# Fitting a nanobody to a RelE/StbE toxin

How do you cover a greasy surface that is ringed with positive charge? This site, on a RelE/StbE family mRNA interferase toxin from Bdellovibrionales, mixes leucine, isoleucine and phenylalanine with lysine and arginine. A binder has to accommodate both kinds of chemistry within the reach of a few loops.

The target sequence is: MTQIRNTKKCKKRFKKDIERGLFSREDLIVLKLWAKEMEEFGPKYIEDSYEWRDHALERQWQGYRASCFSTSGRIIYKIIDEKTVEICEVERITPDHDYKK

The starting nanobody, 124 residues long, is: QVQLVESGGGLVQAGGSLTLSCVASGRTFTILAMGWFRQAPGKEREFVAAIIILLDSTNYADSVKGRFTISRDDAKNTVYLQMNSLKPEETAVYYCAASDSVDRPTSPEKYGYWGQGTQVTVSS

The two are predicted to dock like this:
Amino acid sequence: MTQIRNTKKCKKRFKKDIERGLFSREDLIVLKLWAKEMEEFGPKYIEDSYEWRDHALERQWQGYRASCFSTSGRIIYKIIDEKTVEICEVERITPDHDYKK
Amino acid sequence: QVQLVESGGGLVQAGGSLTLSCVASGRTFTILAMGWFRQAPGKEREFVAAIIILLDSTNYADSVKGRFTISRDDAKNTVYLQMNSLKPEETAVYYCAASDSVDRPTSPEKYGYWGQGTQVTVSS
Repeated sequence: MTQIRNTKKCKKRFKKDIERGLFSREDLIVLKLWAKEMEEFGPKYIEDSYEWRDHALERQWQGYRASCFSTSGRIIYKIIDEKTVEICEVERITPDHDYKK
Repeated sequence: QVQLVESGGGLVQAGGSLTLSCVASGRTFTILAMGWFRQAPGKEREFVAAIIILLDSTNYADSVKGRFTISRDDAKNTVYLQMNSLKPEETAVYYCAASDSVDRPTSPEKYGYWGQGTQVTVSS
């Protein structure tokens, strides 16, 4: 099982984006499904699922991965392997492709 | 449809602690927020605590911050309210509520599903 952990910055941005109405109800439901699958089945399952279009990021995001929860929406995370627990640390949930900022 | 059943209410002395539970059943997949509200006799229903399911974002009424904690157990479809350092003025019927929206989780009108309520009585 994988434990999901969100950075303080991620929580703050996500709350603001929700308040601004940038996520549809469907986006939030799909994100809920992603979190459940990550916790129950782990990162390899997510990587292997064609539906998530999960991929490694490069350059300033080296070491991170992105999963697609909508046409433009991305969840950006990295896996931290702590001997007894695998941690999925979520760095960014963006409603659009503009995660370089 | 979503059904909510509260439990854990009862009589407790001032300064004591109590844990409320709310079990959700039915079409729970669509639920994005859950909350606790309370209503004392002769008063309007007031917000106590809420949790947005995704990322476990929480909100509390100022009167309960630091003493009450909302949490959830996704495997059991259950939301909890841990109430510590209870005061006599917190005597009320406590209601669990659920919403398919993340908008303004402190507003009771945003919640489409409600439990029957559980009585909490805090004696002096």

All structures here are computed, and every change in binding is a model's prediction rather than a measurement. Residues are numbered sequentially along each chain, without an antibody numbering scheme. Each round edits the working design, meaning the best nanobody so far.

## From the target's Arg25 to its Lys32

Does changing Asp100 to Leu weaken the interaction? No, predicted binding is essentially unaffected. In the binder's CDR3, Asp100 lies against the target's Arg25, forming a salt bridge and a backbone hydrogen bond. Leucine hardly reaches that arginine, while the binder's Phe29 picks up packing against the target's Lys32. The charge pair may be worth little, as exposed salt bridges often are, or the new packing may offset its loss. Asp100 stays.

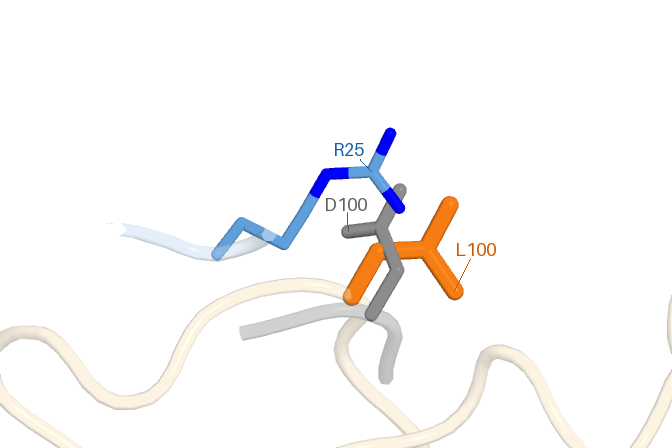
Asp100 to Leu beside the target's Arg25, with the old side chain gray, the new one orange and target residues blue. Here and below, any dashes link polar atoms that lie close in one sampled model; the text follows the consensus of the predictions, so the two can differ.

Is binding preserved with Ile53 to Thr and Leu55 to Phe? In the prediction it is preserved and improved. Both positions are in CDR2. Ile53 only rests against the target's Lys32, whereas threonine hydrogen bonds to it. Phe55 meets the same target residues as leucine, Asn6, Phe14 and Ile93, but offers them a broader, aromatic face. The binder's Phe29 also gains packing on the target's Lys32. Either edit could be responsible, and both enter the working design.

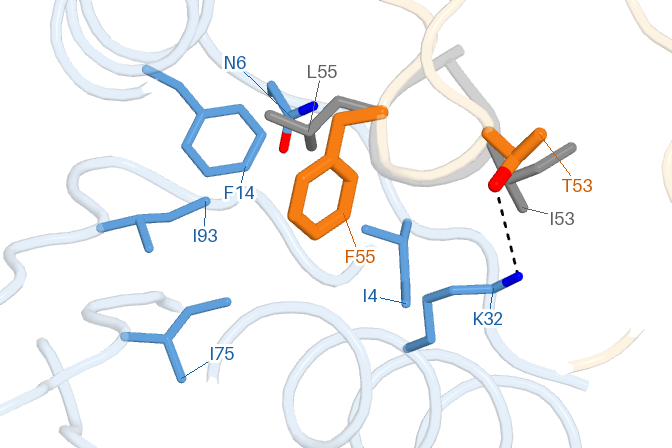
Ile53 to Thr and Leu55 to Phe, with the target's Asn6, Phe14, Lys32 and Ile93.

Good or bad for binding: Ile31 to Leu with Thr58 to Glu? Bad, the model predicts. Position 31 in CDR1 and position 58 in CDR2 hydrogen bond through the backbone to the target's Lys32 and Lys15, respectively, and both bonds survive. Glutamate might seem a natural partner for lysine, but no salt bridge appears. Meanwhile the binder's Thr53 loses its bond to the target's Lys32, a possible source of the decline. Neither edit is kept.

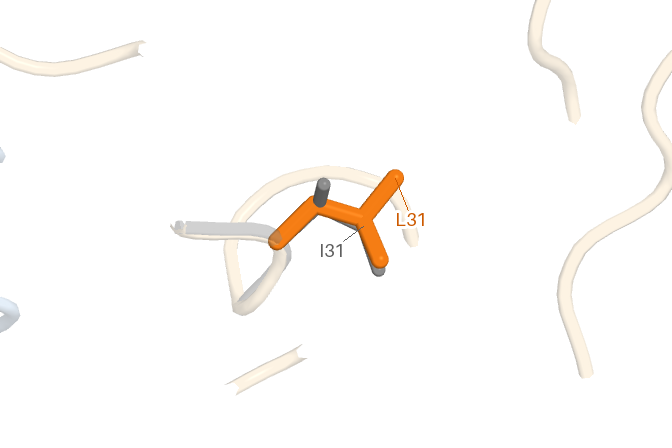
Ile31 to Leu, with no target residue near enough to be drawn.

## Around the target's Leu28 and Ile29

Does Val102 to Tyr weaken the interaction? Yes, the predicted weakening is large. This CDR3 valine nestles against the target's Ile18 and Leu28. Tyrosine keeps both and reaches the target's Phe23, packing against it and hydrogen bonding to its backbone. However, the binder's Leu32 shifts from the target's Ile29 toward Arg25. The added contacts don't explain the loss, though a big ring may disturb how the loops sit. Valine remains.

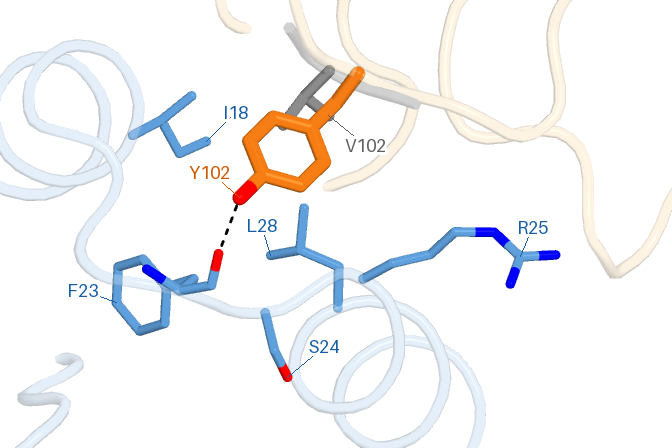
Val102 to Tyr among the target's Ile18, Phe23 and Leu28.

Is binding preserved in the Leu32 to Ile variant? No, it is predicted to fall sharply. Both side chains reach from CDR1 to the target's Leu28 and Ile29, so the visible changes lie elsewhere. The binder's Ile52 gains contact with the target's Ile18, but in CDR2 Thr53 lets go of the target's Lys32 and Leu54 leaves its Leu28. Isoleucine branches closer to the backbone, and that shape may unsettle the neighboring loop. The working design keeps leucine.

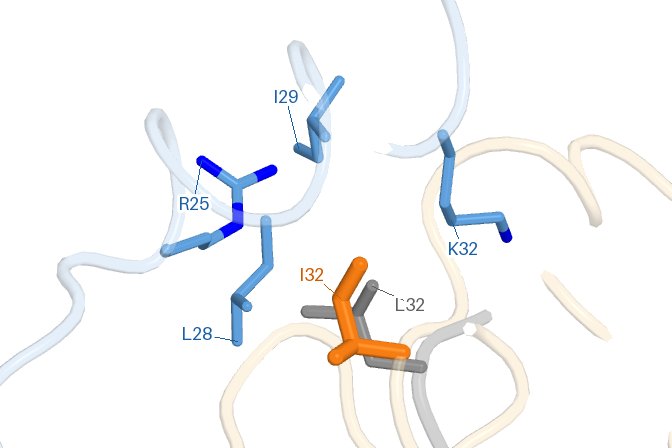
Leu32 to Ile beside the target's Arg25, Leu28, Ile29 and Lys32.

Is Phe29 to Asp good or bad for binding? Very bad, by the model's estimate. This CDR1 ring spreads across the target's Ile29, Lys32 and Leu33, and its backbone bonds to that lysine. Aspartate barely grazes the lysine, and the binder's Thr53 loses its bond there too, although Thr28 gains one through its backbone. A short, charged side chain is probably a poor cover for this oily stretch of helix. Phe29 stays.

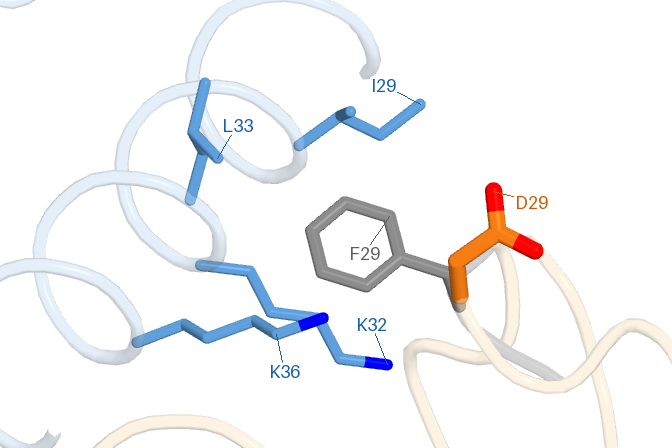
Phe29 to Asp near the target's Ile29, Lys32, Leu33 and Lys36.

## The target's Phe14 and its neighbors

Do Thr30 to Leu and Phe55 to Leu weaken the interaction? Yes, the model expects much weaker binding. Position 30 in CDR1 only skims the target with either side chain. Leu55 keeps the target's Phe14 but gives up Asn6 and Ile93, settling against Lys15 instead, and the binder's Thr53 loses its hydrogen bond. Retreat from the target's strands is a plausible cause, though the two edits cannot be separated. Both are dropped.

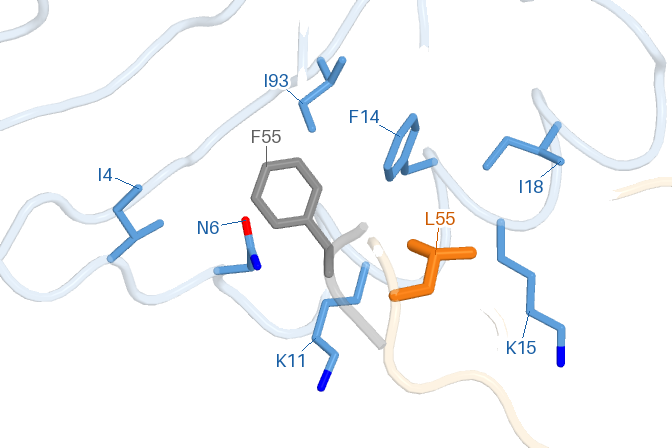
Phe55 to Leu, with the target's Asn6, Phe14, Lys15 and Ile93.

Does binding hold up with Leu54 to Ile? It holds and improves, according to the prediction. This CDR2 leucine sits among the target's Phe14, Leu28, Leu31 and Lys32. Isoleucine keeps all but Leu28, and the binder's Leu32 trades the target's Ile29 for Arg25. The contacts offer no clear explanation, but a compact, branched side chain may fit this hydrophobic spot more comfortably. Ile54 joins the working design.

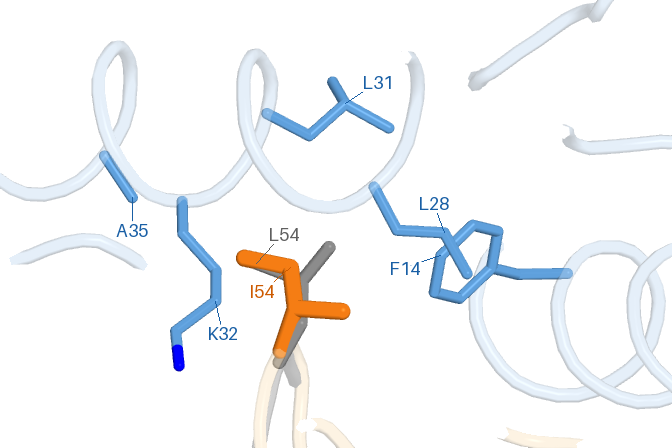
Leu54 to Ile amid the target's Phe14, Leu28, Leu31 and Lys32.

Good or bad for binding: Thr30 to Ala with Ile54 to Met? Bad, and the predicted loss is large. Alanine, like threonine, scarcely meets the target. Methionine keeps isoleucine's partners and regains the target's Leu28. Some contacts appear elsewhere, but the binder's Thr53 and Thr58 lose their hydrogen bonds to the target's Lys32 and Lys15. The longer side chain may nudge CDR2 out of place, though alanine could share the blame. Neither edit goes forward.

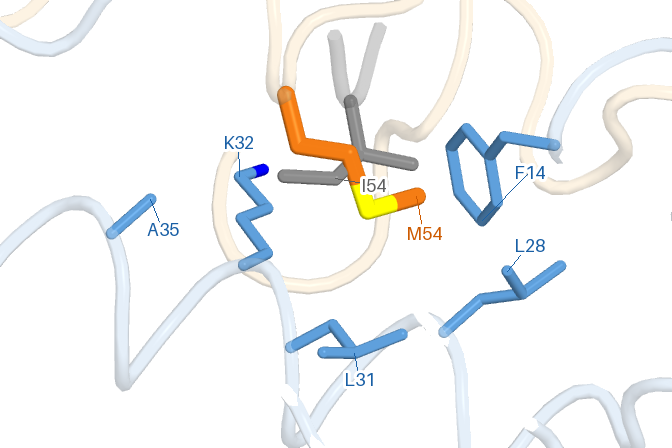
Ile54 to Met, surrounded by the target's Phe14, Leu28, Leu31, Lys32 and Ala35.

Does pairing Leu32 to Phe with Phe55 to Leu weaken the interaction? Yes, severely in the model. Phe32 keeps the target's Leu28, leaves Arg25 and reaches Ile29 and Lys32, while Leu55 falls short of the target's Ile75. The binder's Phe29 comes off the target's Ile29, Ile54 swaps the target's Leu31 for Leu28, and Thr53 again loses its bond. Crowding in CDR1 and thinner packing in CDR2 could both contribute. The pair is set aside.

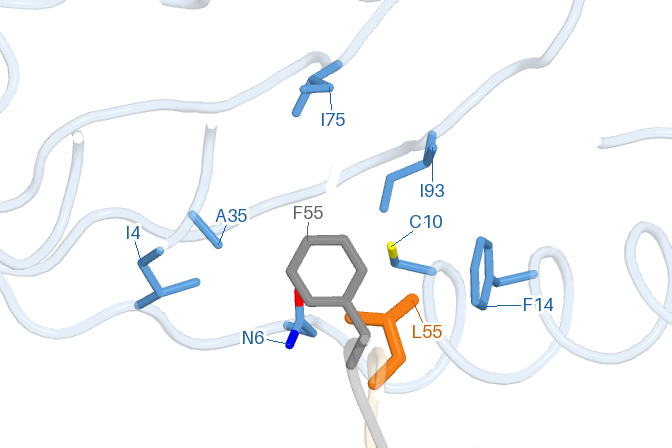
Phe55 to Leu facing the target's Asn6, Phe14, Ile75 and Ile93.

Is binding preserved in the Phe55 to Arg variant? No, predicted binding drops steeply. Phenylalanine lies against the target's Asn6, Phe14, Ile75 and Ile93. With arginine, the model cannot place the binder reliably, so there are no new contacts to trust. Burying a charge against that mostly nonpolar surface would likely be costly. Phe55 is retained.

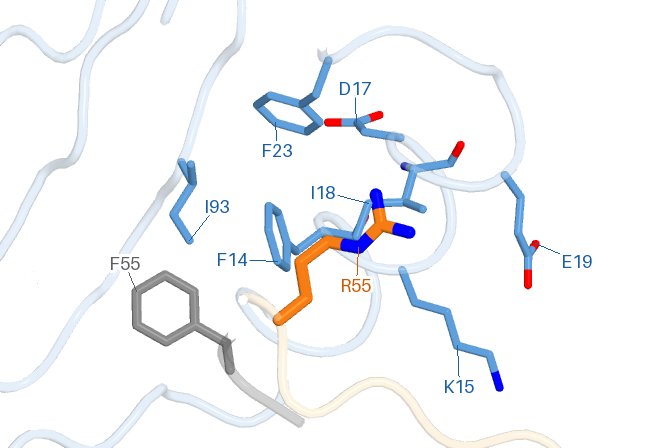
Phe55 to Arg, with the variant overlaid on the earlier design's pose, near the target's Phe14, Lys15, Ile18 and Ile93.

## Across the target's helical face

Are Leu32 to Ser and Asp100 to Tyr good or bad for binding? The prediction is very bad. Leu32 normally packs against the target's Arg25 and Leu28, and Asp100 pairs with the same arginine. The variant's placement is too uncertain to interpret. Since position 100 tolerates leucine, suspicion falls on the small, polar serine, but tyrosine is never tested alone. Both edits are discarded.

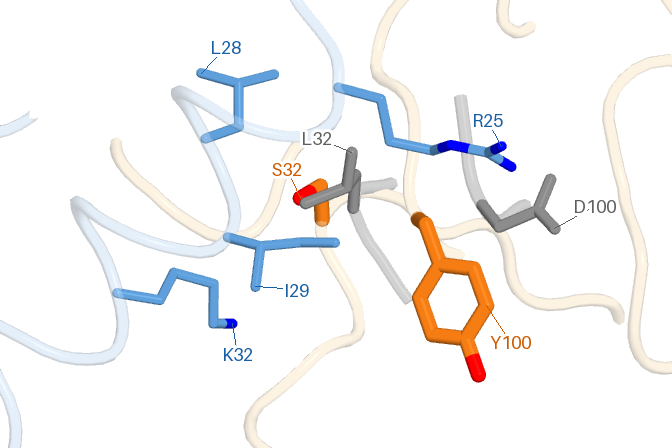
Leu32 to Ser and Asp100 to Tyr, with the target's Arg25, Leu28, Ile29 and Lys32.

Does Val102 to Ile weaken the interaction? Yes, modelled binding declines, though less than with tyrosine. Isoleucine touches the target's Ile18 and Leu28 just as valine does, so the contacts don't account for the difference. Taken together, the two replacements suggest little room for extra bulk here. Val102 stays.

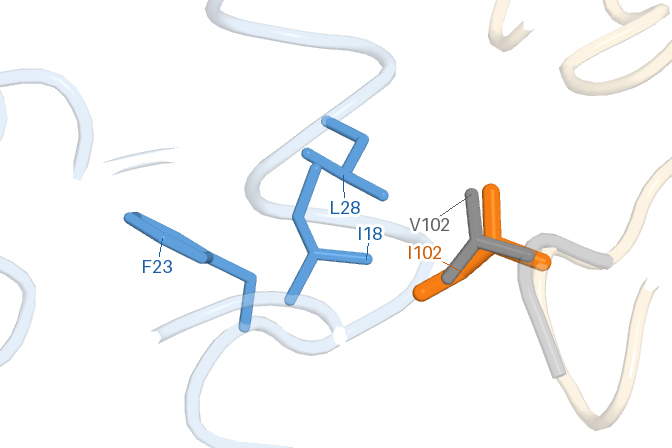
Val102 to Ile next to the target's Ile18, Phe23 and Leu28.

Does binding survive Ile52 to Phe with Phe55 to Trp? It is predicted to be greatly reduced. In CDR2, position 52 only brushes the target's Ile18 before and after. Tryptophan retains phenylalanine's partners and adds the target's Ile4, while the binder's Thr30 gains packing on the target's Ile29. Nothing in these contacts explains the loss, although two enlarged side chains may strain one loop. The working design is unchanged.

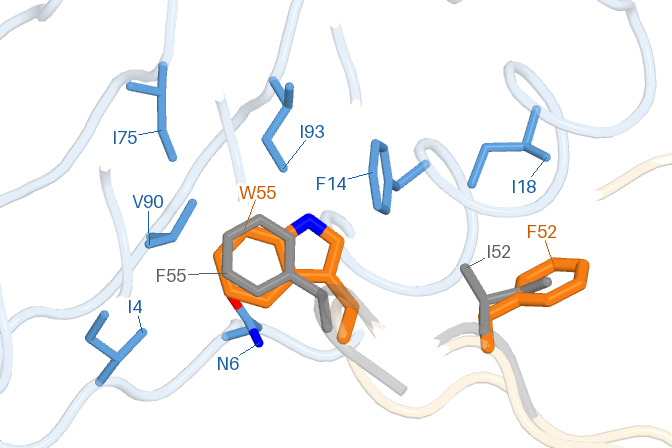
Ile52 to Phe and Phe55 to Trp, with the target's Ile4, Asn6, Phe14, Ile18, Ile75 and Ile93.

Good or bad for binding: Ser57 to Ile? Good, the model predicts. This CDR2 serine hardly reaches the target's Lys15, whereas isoleucine packs against its Lys11, Phe14 and Lys15. Lysine has a long hydrocarbon stem beneath its charge, which probably makes a nonpolar neighbor welcome. The binder's Ile52 and Phe55 also gain contact with the target's Ile18 and Ile4, respectively. Ile57 is carried forward.

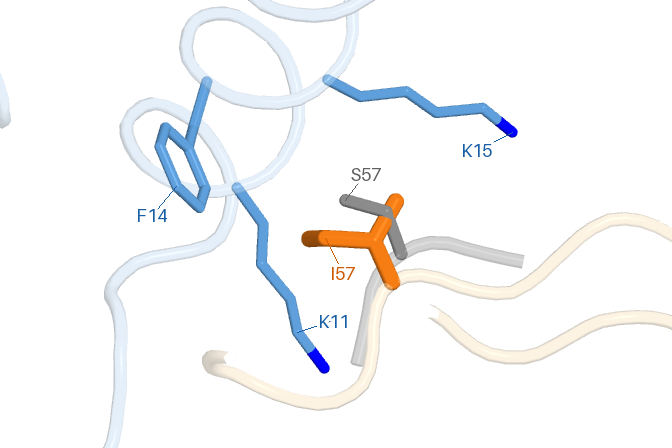
Ser57 to Ile against the target's Lys11, Phe14 and Lys15.

Do Ile31 to Val and Thr53 to Trp weaken the interaction? Yes, the computed loss is large. Val31 keeps the backbone bond to the target's Lys32, but Trp53 merely leans on the lysine that threonine hydrogen bonds to. The binder's Ile52, Ile54 and Phe55 also lose the target's Ile18, Leu31 and Ile75, respectively. Tryptophan's bulk is the likelier culprit, though neither edit is isolated. Neither is kept.

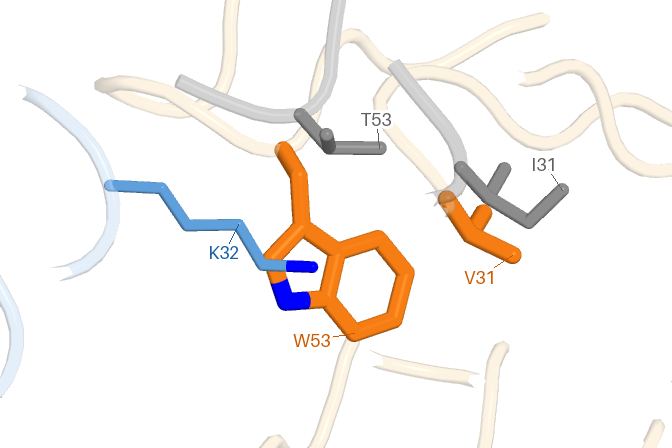
Ile31 to Val and Thr53 to Trp near the target's Lys32.

## The interface as a whole

The best design combines Ile53 to Thr, Leu54 to Ile, Leu55 to Phe and Ser57 to Ile, all in CDR2. It is predicted to bind far better than the starting nanobody, with a confidently modelled interface.

Its sequence is: QVQLVESGGGLVQAGGSLTLSCVASGRTFTILAMGWFRQAPGKEREFVAAIITIFDITNYADSVKGRFTISRDDAKNTVYLQMNSLKPEETAVYYCAASDSVDRPTSPEKYGYWGQGTQVTVSS

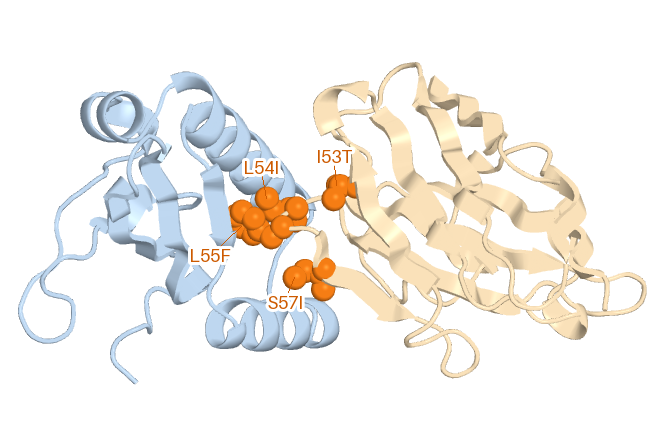
The final complex, with the target pale blue, the binder pale orange and side chains that differ from the start as orange spheres.

The predictions favor a closely fitted hydrophobic CDR2 around the target's Phe14. On the binder, that means isoleucine at 54, phenylalanine at 55 reaching the target's strands, and isoleucine at 57 along the lysine stems. The binder's Phe29, Leu32 and compact Val102 cover the neighboring helical surface.

Among polar contacts, the predictions favor a small hydrogen bonding residue at binder position 53, facing the target's Lys32. Every modelled variant that loses this bond fares worse, although other changes always accompany the loss. The salt bridge from the binder's Asp100 appears more dispensable.

The model disfavors aspartate at binder position 29, arginine at 55 and larger side chains at 102. Shape seems to matter as much as greasiness, since the same leucine to isoleucine edit improves predicted binding at 54 and sharply reduces it at 32.